# Minibinder design review: Lsr2

The target is the nucleoid-associated protein Lsr2.

Target sequence: MAQKVKIILVDDLDGGSADETVRFGLDGVSYEIDLSSDNAAALRSAVERFVSHARKTSSGRATRTKISSGRNQDSAQIRQWARDNGYAVNSRGRIQAEIQEAYQKANS

Starting binder: SEYEREVREQAEEIASRYIARARRFIRFRRRMGESRRATRRAARERAERMLRGIRRQFIEQGLYDIAEKVEEIYRAMLEELLSQ

Modelled complex:
Amino acid sequence: MAQKVKIILVDDLDGGSADETVRFGLDGVSYEIDLSSDNAAALRSAVERFVSHARKTSSGRATRTKISSGRNQDSAQIRQWARDNGYAVNSRGRIQAEIQEAYQKANS
Amino acid sequence: SEYEREVREQAEEIASRYIARARRFIRFRRRMGESRRATRRAARERAERMLRGIRRQFIEQGLYDIAEKVEEIYRAMLEELLSQ
């Protein structure tokens, strides 16, 4: 079997060496670009004035209407931990904030 | 040979990733109203810059056979893309 190629780090703008991958989004579309440190700094600088005036959305942006339905295994893990530690936990729906905080302290 | 097949498969995977980037570049310029001729020229100039960088990365890793195959496959994919 031929050796597997390791990661190629070519700057997507100019073909030089890339030092990092920058992720950004626009209008709900996510992009990744490999850039040198200088080009990454230029990208961040170019958007800075717009970011300073924008409202930041949280990861997941959804309010309780989306978060409480179909949550991943982390929610199930938190509920199980809470039951094991004597908290009253609903079998479905939102996990109470105080329970989430207790879980984080115990498992951080 | 088995070695040659594995080199080609890896090179095709890499070339396909970079062709996807070239396709987005071409679509963007055409969407902005650039002529077909100007877009093809820009795409070829971009391809030369990208291939120099890709070749350097493979040479630095000692992967000369893959570097050659990536360039061969990428150029073929690009010309097919530009013919569309």
């Amino acid at each position: 079997m031929a050796q597997k190629v390791k990661i190629i780090l070519v700057d997507d703008l100019d073909g030089g060496s890339a030092d990092e991958t920058v992720r950004f989004g626009l209008d709900g579309v996510s992009y990744e670009i490999d850039l040198s440190s200088d080009n990454a700094a230029a990208l961040r600088s170019a958007v800075e004035r717009f970011v300073s005036h924008a409202r930041k959305t949280s990861s997941g942006r959804a309010t309780r209407t989306k978060i409480s339905s179909g949550r991943n295994q982390d929610s199930a893990q938190i509920r199980q931990w809470a039951r094991d530690n004597g908290y009253a936990v609903n079998s479905r729906g939102r996990i109470q904030a105080e329970i989430q905080e207790a879980y984080q302290k115990a498992n951080s | 040979s088995e070695y040659e097949r594995e080199v080609r498969e890896q090179a095709e995977e890499i070339a396909s990733r970079y062709i996807a980037r070239a396709r987005r570049f071409i679509r963007f310029r055409r969407r902005m109203g650039e002529s077909r001729r100007a877009t093809r020229r820009a795409a070829r100039e971009r391809a030369e810059r990208m291939l120099r960088g890709i070749r350097r990365q493979f040479i630095e890793q000692g992967l000369y056979d893959i570097a050659e195959k990536v360039e061969e496959i990428y150029r073929a994919m690009l010309e097919e893309l530009l013919s569309q």

All structures and binding outcomes here are computed predictions, and none has been tested by experiment.

## 1. Q10N + I54A

Q10N + I54A is predicted to bind more weakly than the starting design, which remains the reference. Binder Gln10, on helix 1, originally hydrogen-bonds to the backbone of target Gln3 and Val5, while Ile54, on helix 2, grazes target Val10. The variant cannot be placed reliably on the target. Asparagine may be too short to reach that backbone, but the loss of bulk at 54 could also matter.

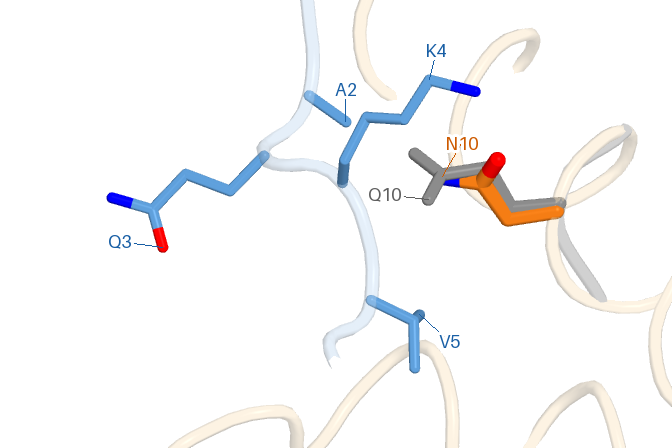
Q10N near target Ala2, Gln3, Lys4 and Val5, with the variant overlaid on the earlier pose, the old side chain gray, the new one orange and target residues blue. These views use one predicted model apiece and draw its polar contacts as dashes; a bond that most other predictions lack is treated as absent in the text.

## 2. M50I + I66M

With M50I + I66M, predicted binding is essentially unchanged, and the reference stays. On binder helix 2, Met50 lies against target Val10 and Asp12, whereas isoleucine reaches only Asp12. On helix 3, Met66 gives up the contact Ile66 makes with target Val5. Binder Tyr18 and Ile54 gain nonpolar contacts while Arg56 loses its backbone hydrogen bonds, so gains and losses may cancel.

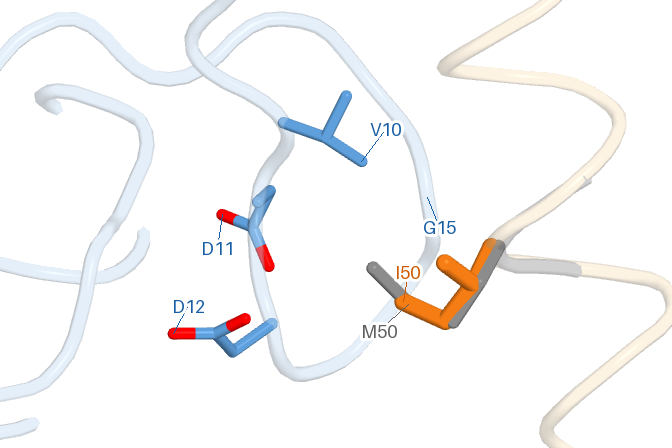
M50I near target Val10, Asp11, Asp12 and Gly15, with the old binder overlaid on the new pose.

## 3. F58L

F58L outperforms the reference in silico by a wide margin and replaces it. At this helix 2 position, phenylalanine and leucine both rest against target Val5 and Ile8. Elsewhere, binder Gln10 gains contact with target Val5 and binder Tyr18 with target Val10, while binder Arg56 and Gln57 give up some contact. The smaller aliphatic side chain may let the helices settle better around this nonpolar patch, though the contacts alone do not explain so large a gain.

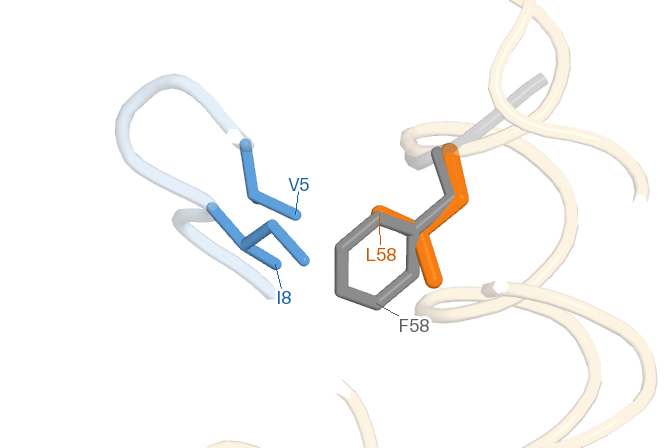
F58L beside target Val5 and Ile8.

## 4. R21Y

Predicted binding is far weaker with R21Y, which is dropped. Binder Arg21, on helix 1, forms salt bridges with target Asp12 and Asp34, and with tyrosine there no dependable binding pose emerges. A neutral ring cannot balance these carboxylates, so the lost charge is the likely cause.

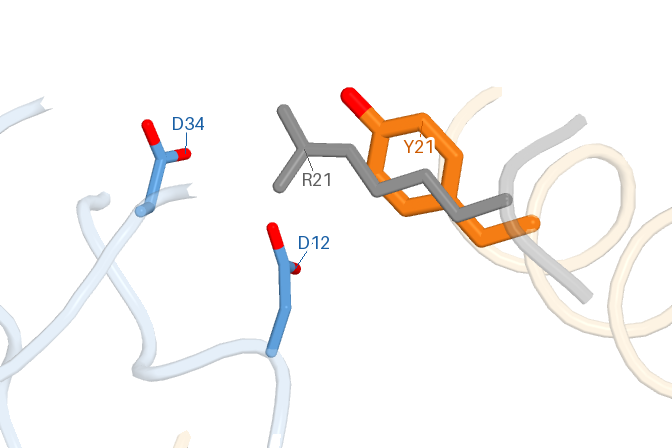
R21Y beside target Asp12 and Asp34.

## 5. R46E

R46E underperforms heavily in silico and is set aside. Binder Arg46, on helix 2, only brushes target Asp12, yet the glutamate variant has no trustworthy pose. A negative charge near the target's acidic run of Asp11, Asp12 and Asp14 plausibly repels it, so even a marginal contact can sit where charge matters.

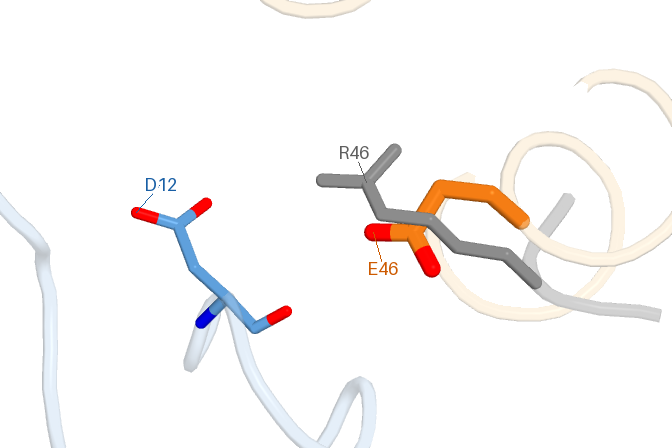
R46E near target Asp12.

## 6. M50K + L63A

The pair M50K + L63A is predicted to bind much more weakly and is not kept. Like the methionine, binder Lys50 touches target Val10, and it adds a hydrogen bond to that residue's backbone and salt bridges to target Asp12 and Asp34. In the binder's loop, Leu63 covers target Gln3 and Val5, but alanine reaches only Gln3. Binder Ile14 shifts from target Val5 and Ile8 to Ile7, suggesting a rearranged interface. Extra salt bridges do not guarantee a better design.

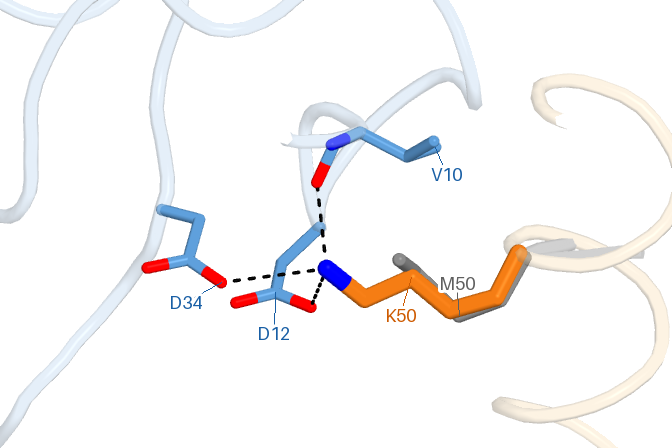
M50K near target Val10, Asp12 and Asp34, with the old binder overlaid on the new pose.

## 7. Y18M + R21K

Y18M + R21K underperforms in silico, leaving the reference in place. On binder helix 1, Tyr18 leans on target Val10, while methionine finds no lasting partner. Binder Lys21 preserves the arginine's salt bridges to target Asp12 and Asp34. That points toward the missing ring as the cost, although neither swap is tested alone.

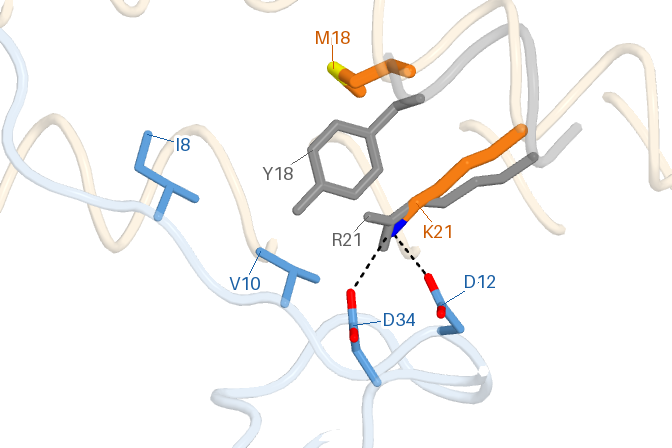
Y18M and R21K with target Ile8, Val10, Asp12 and Asp34.

## 8. E6I + I54V

Weaker binding is predicted for E6I + I54V, so neither swap carries forward. Binder Glu6, on helix 1, lies against target Met1 and hydrogen-bonds to the backbone of target Ala2. Isoleucine cannot make that side-chain bond and only skims target Gln3. Binder Val54 meets target Ile8 more firmly than Ile54 does, so the looser hold on the target's N-terminus seems the likelier problem.

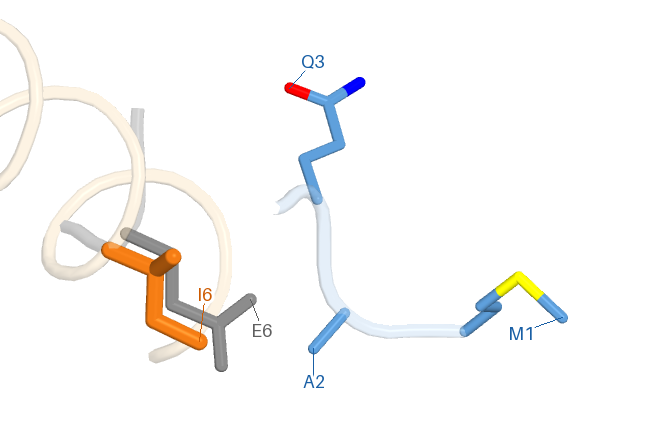
E6I near target Met1, Ala2 and Gln3.

## 9. M50I + L63A

M50I + L63A is predicted to bind more tightly and becomes the reference. Binder Ile50 keeps the contact with target Asp12 and releases Val10. Binder Ala63 trades leucine's side-chain contacts for a hydrogen bond from its own backbone to target Gln3. Binder Tyr18 and Ile54 close onto target Ile8, and Tyr18 also hydrogen-bonds to the backbone of target Val10, while binder Ile14 loses its hold on target Val5 and Ile8.

This variant differs from variant 6 only at position 50, so isoleucine is clearly favored over lysine there, perhaps because burying lysine's charge is costly. How the gain over the previous reference divides between M50I and L63A is unresolved.

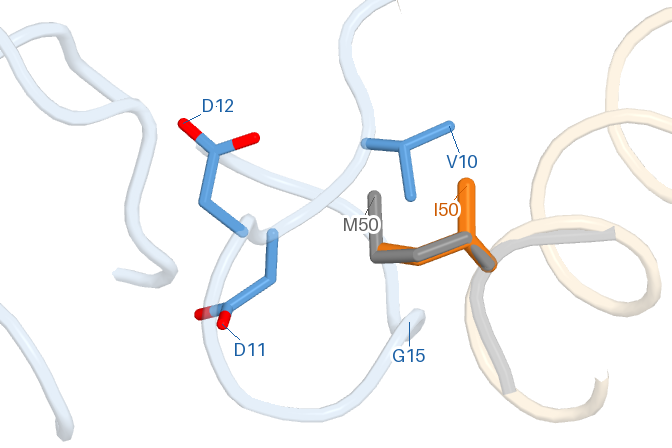
M50I near target Val10, Asp11, Asp12 and Gly15.

## 10. R17Y + S83A

In silico, R17Y + S83A underperforms and is discarded. On binder helix 1, Arg17 lightly touches target Ile7 and Ile8, whereas tyrosine settles against target Leu9. Meanwhile binder Leu58 loses target Ile8. Binder position 83, on helix 3, stays clear of the target either way, so the new ring may be disturbing a more useful contact.

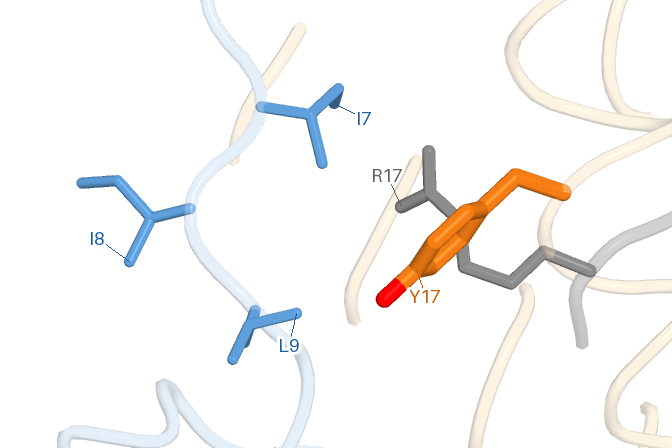
R17Y beside target Ile7, Ile8 and Leu9.

## 11. R21Y

On the updated reference, R21Y is again predicted to bind far more weakly and is rejected. The salt bridges from binder Arg21 to target Asp12 and Asp34 give way to a complex that cannot be modelled with confidence. The changes at binder positions 50 and 63 apparently do not relieve the need for this charge.

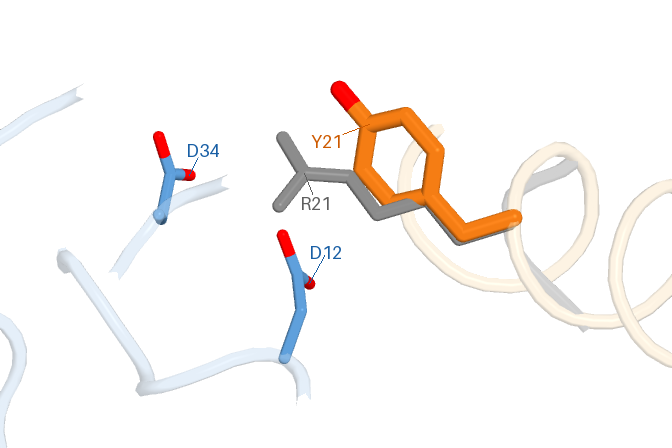
R21Y near target Asp12 and Asp34, with the variant overlaid on the earlier pose.

## 12. Q10L + Y18F

Q10L + Y18F sharply underperforms in silico, and the reference holds. Binder Leu10 loses glutamine's hydrogen bonds to the backbone of target Gln3 and Val5, keeping only a faint touch on Gln3. Binder Phe18 still covers target Ile8 and Val10 but lacks the hydroxyl that bonds to the Val10 backbone. Binder Gln61 also loses its contacts with target Gln3 and Val5. Both swaps remove polar groups that satisfy the target's main chain, a plausible shared cause.

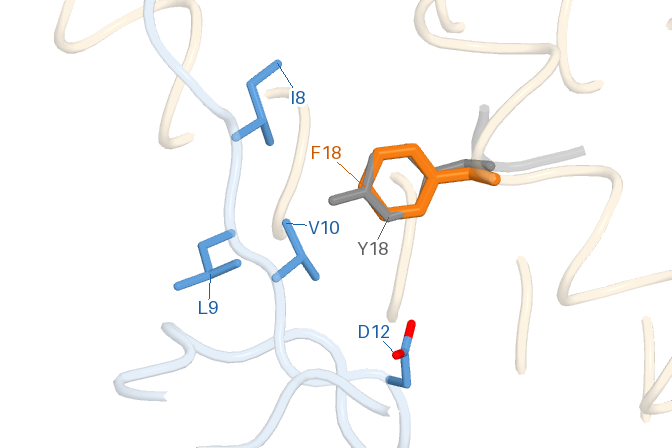
Y18F beside target Ile8, Leu9, Val10 and Asp12.

## 13. R24H + I66V

Tighter binding is predicted for R24H + I66V, which takes over as the reference. Binder position 24, on helix 1, only grazes target Tyr31 as either arginine or histidine. Binder Ile66 makes glancing contact with target Gln3 and Val5, while valine sits squarely against Val5. That closer fit may explain the gain, but the swaps are not separated.

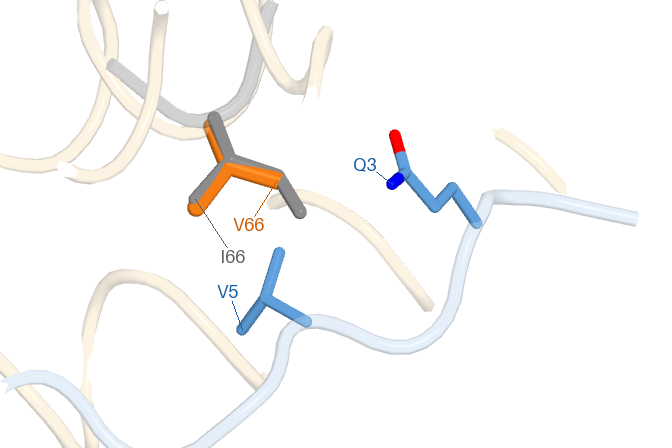
I66V beside target Gln3 and Val5.

## 14. E68D

E68D leaves predicted binding about level and is not adopted. Neither glutamate nor aspartate at this binder helix 3 position engages the target, and the charge is conserved.

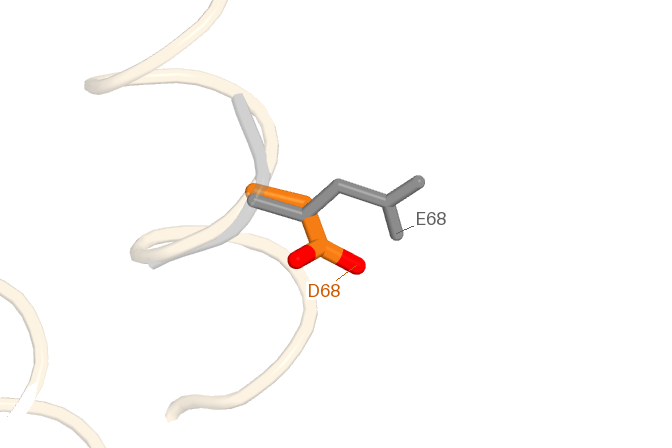
E68D, with no target residue close enough to show.

## 15. S83A

S83A performs much like the reference in silico and is left out. Both side chains, near the binder's C-terminus, stay off the target, and a new contact between binder Tyr3 and target Met1 brings no evident benefit. This suggests that R17Y causes the decline in variant 10.

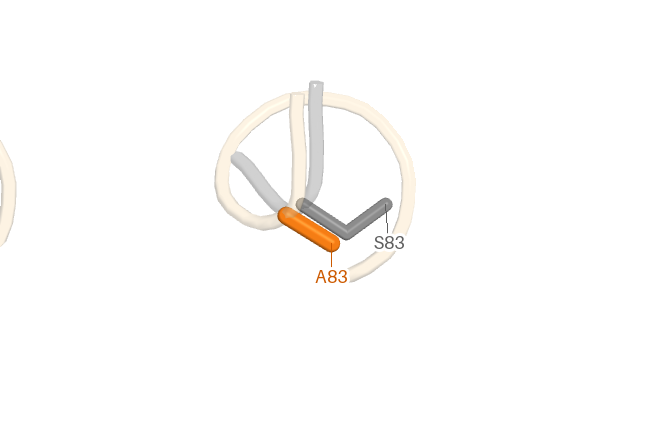
S83A, with no target residue nearby to draw.

## 16. R56E + S83A

For R56E + S83A, the binding prediction hardly moves, and the reference stands. Binder Arg56, on helix 2, no longer has the hydrogen bonds to target Gly15 and Gly16 seen at the start, and neither Glu56 nor Ala83 holds onto the target. Unlike R46E, this charge reversal is tolerated, probably because it lies outside the working interface.

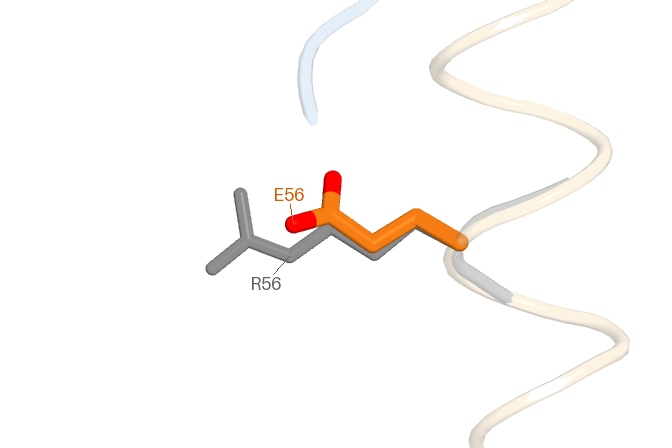
R56E, with no target residue within drawing range.

## The overall best design

Variant 13 is the best, carrying R24H + M50I + F58L + L63A + I66V. It has a confidently modelled interface and is predicted to bind far more tightly than the starting design.

Final binder: SEYEREVREQAEEIASRYIARARHFIRFRRRMGESRRATRRAARERAERILRGIRRQLIEQGAYDVAEKVEEIYRAMLEELLSQ

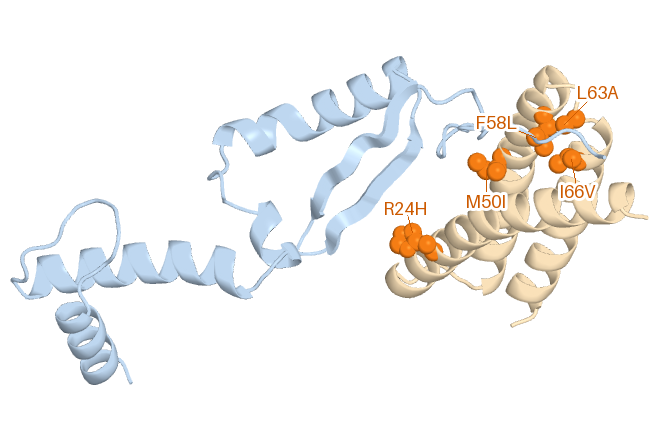
The final complex, with the target pale blue, the binder pale orange and side chains that differ from the start as orange spheres.

## What Lsr2 wants from a binder

The predictions favor compact aliphatic side chains against target Val5 and Ile8, supplied by binder Leu58, Ile54 and Val66. Leucine over phenylalanine at 58 is the clearest single gain. Binder Ile50 is preferred to lysine beside target Asp12, and it works well together with a small Ala63 in the loop.

They also favor polar groups that hydrogen-bond to the backbone of the target's N-terminal stretch. Binder Glu6, Gln10 and Tyr18 do this, and every variant altering them fares worse, though always alongside a second swap. Binder Arg49, Gln57 and Gln61 make similar bonds but are untested.

Target Asp12 and Asp34 appear to need a positive partner at binder position 21, with arginine the best-supported choice. On the binder, the predictions argue against tyrosine at 21 and probably 17, glutamate at 46 and lysine at 50, while the swaps tried at 56, 68 and 83 offer little either way.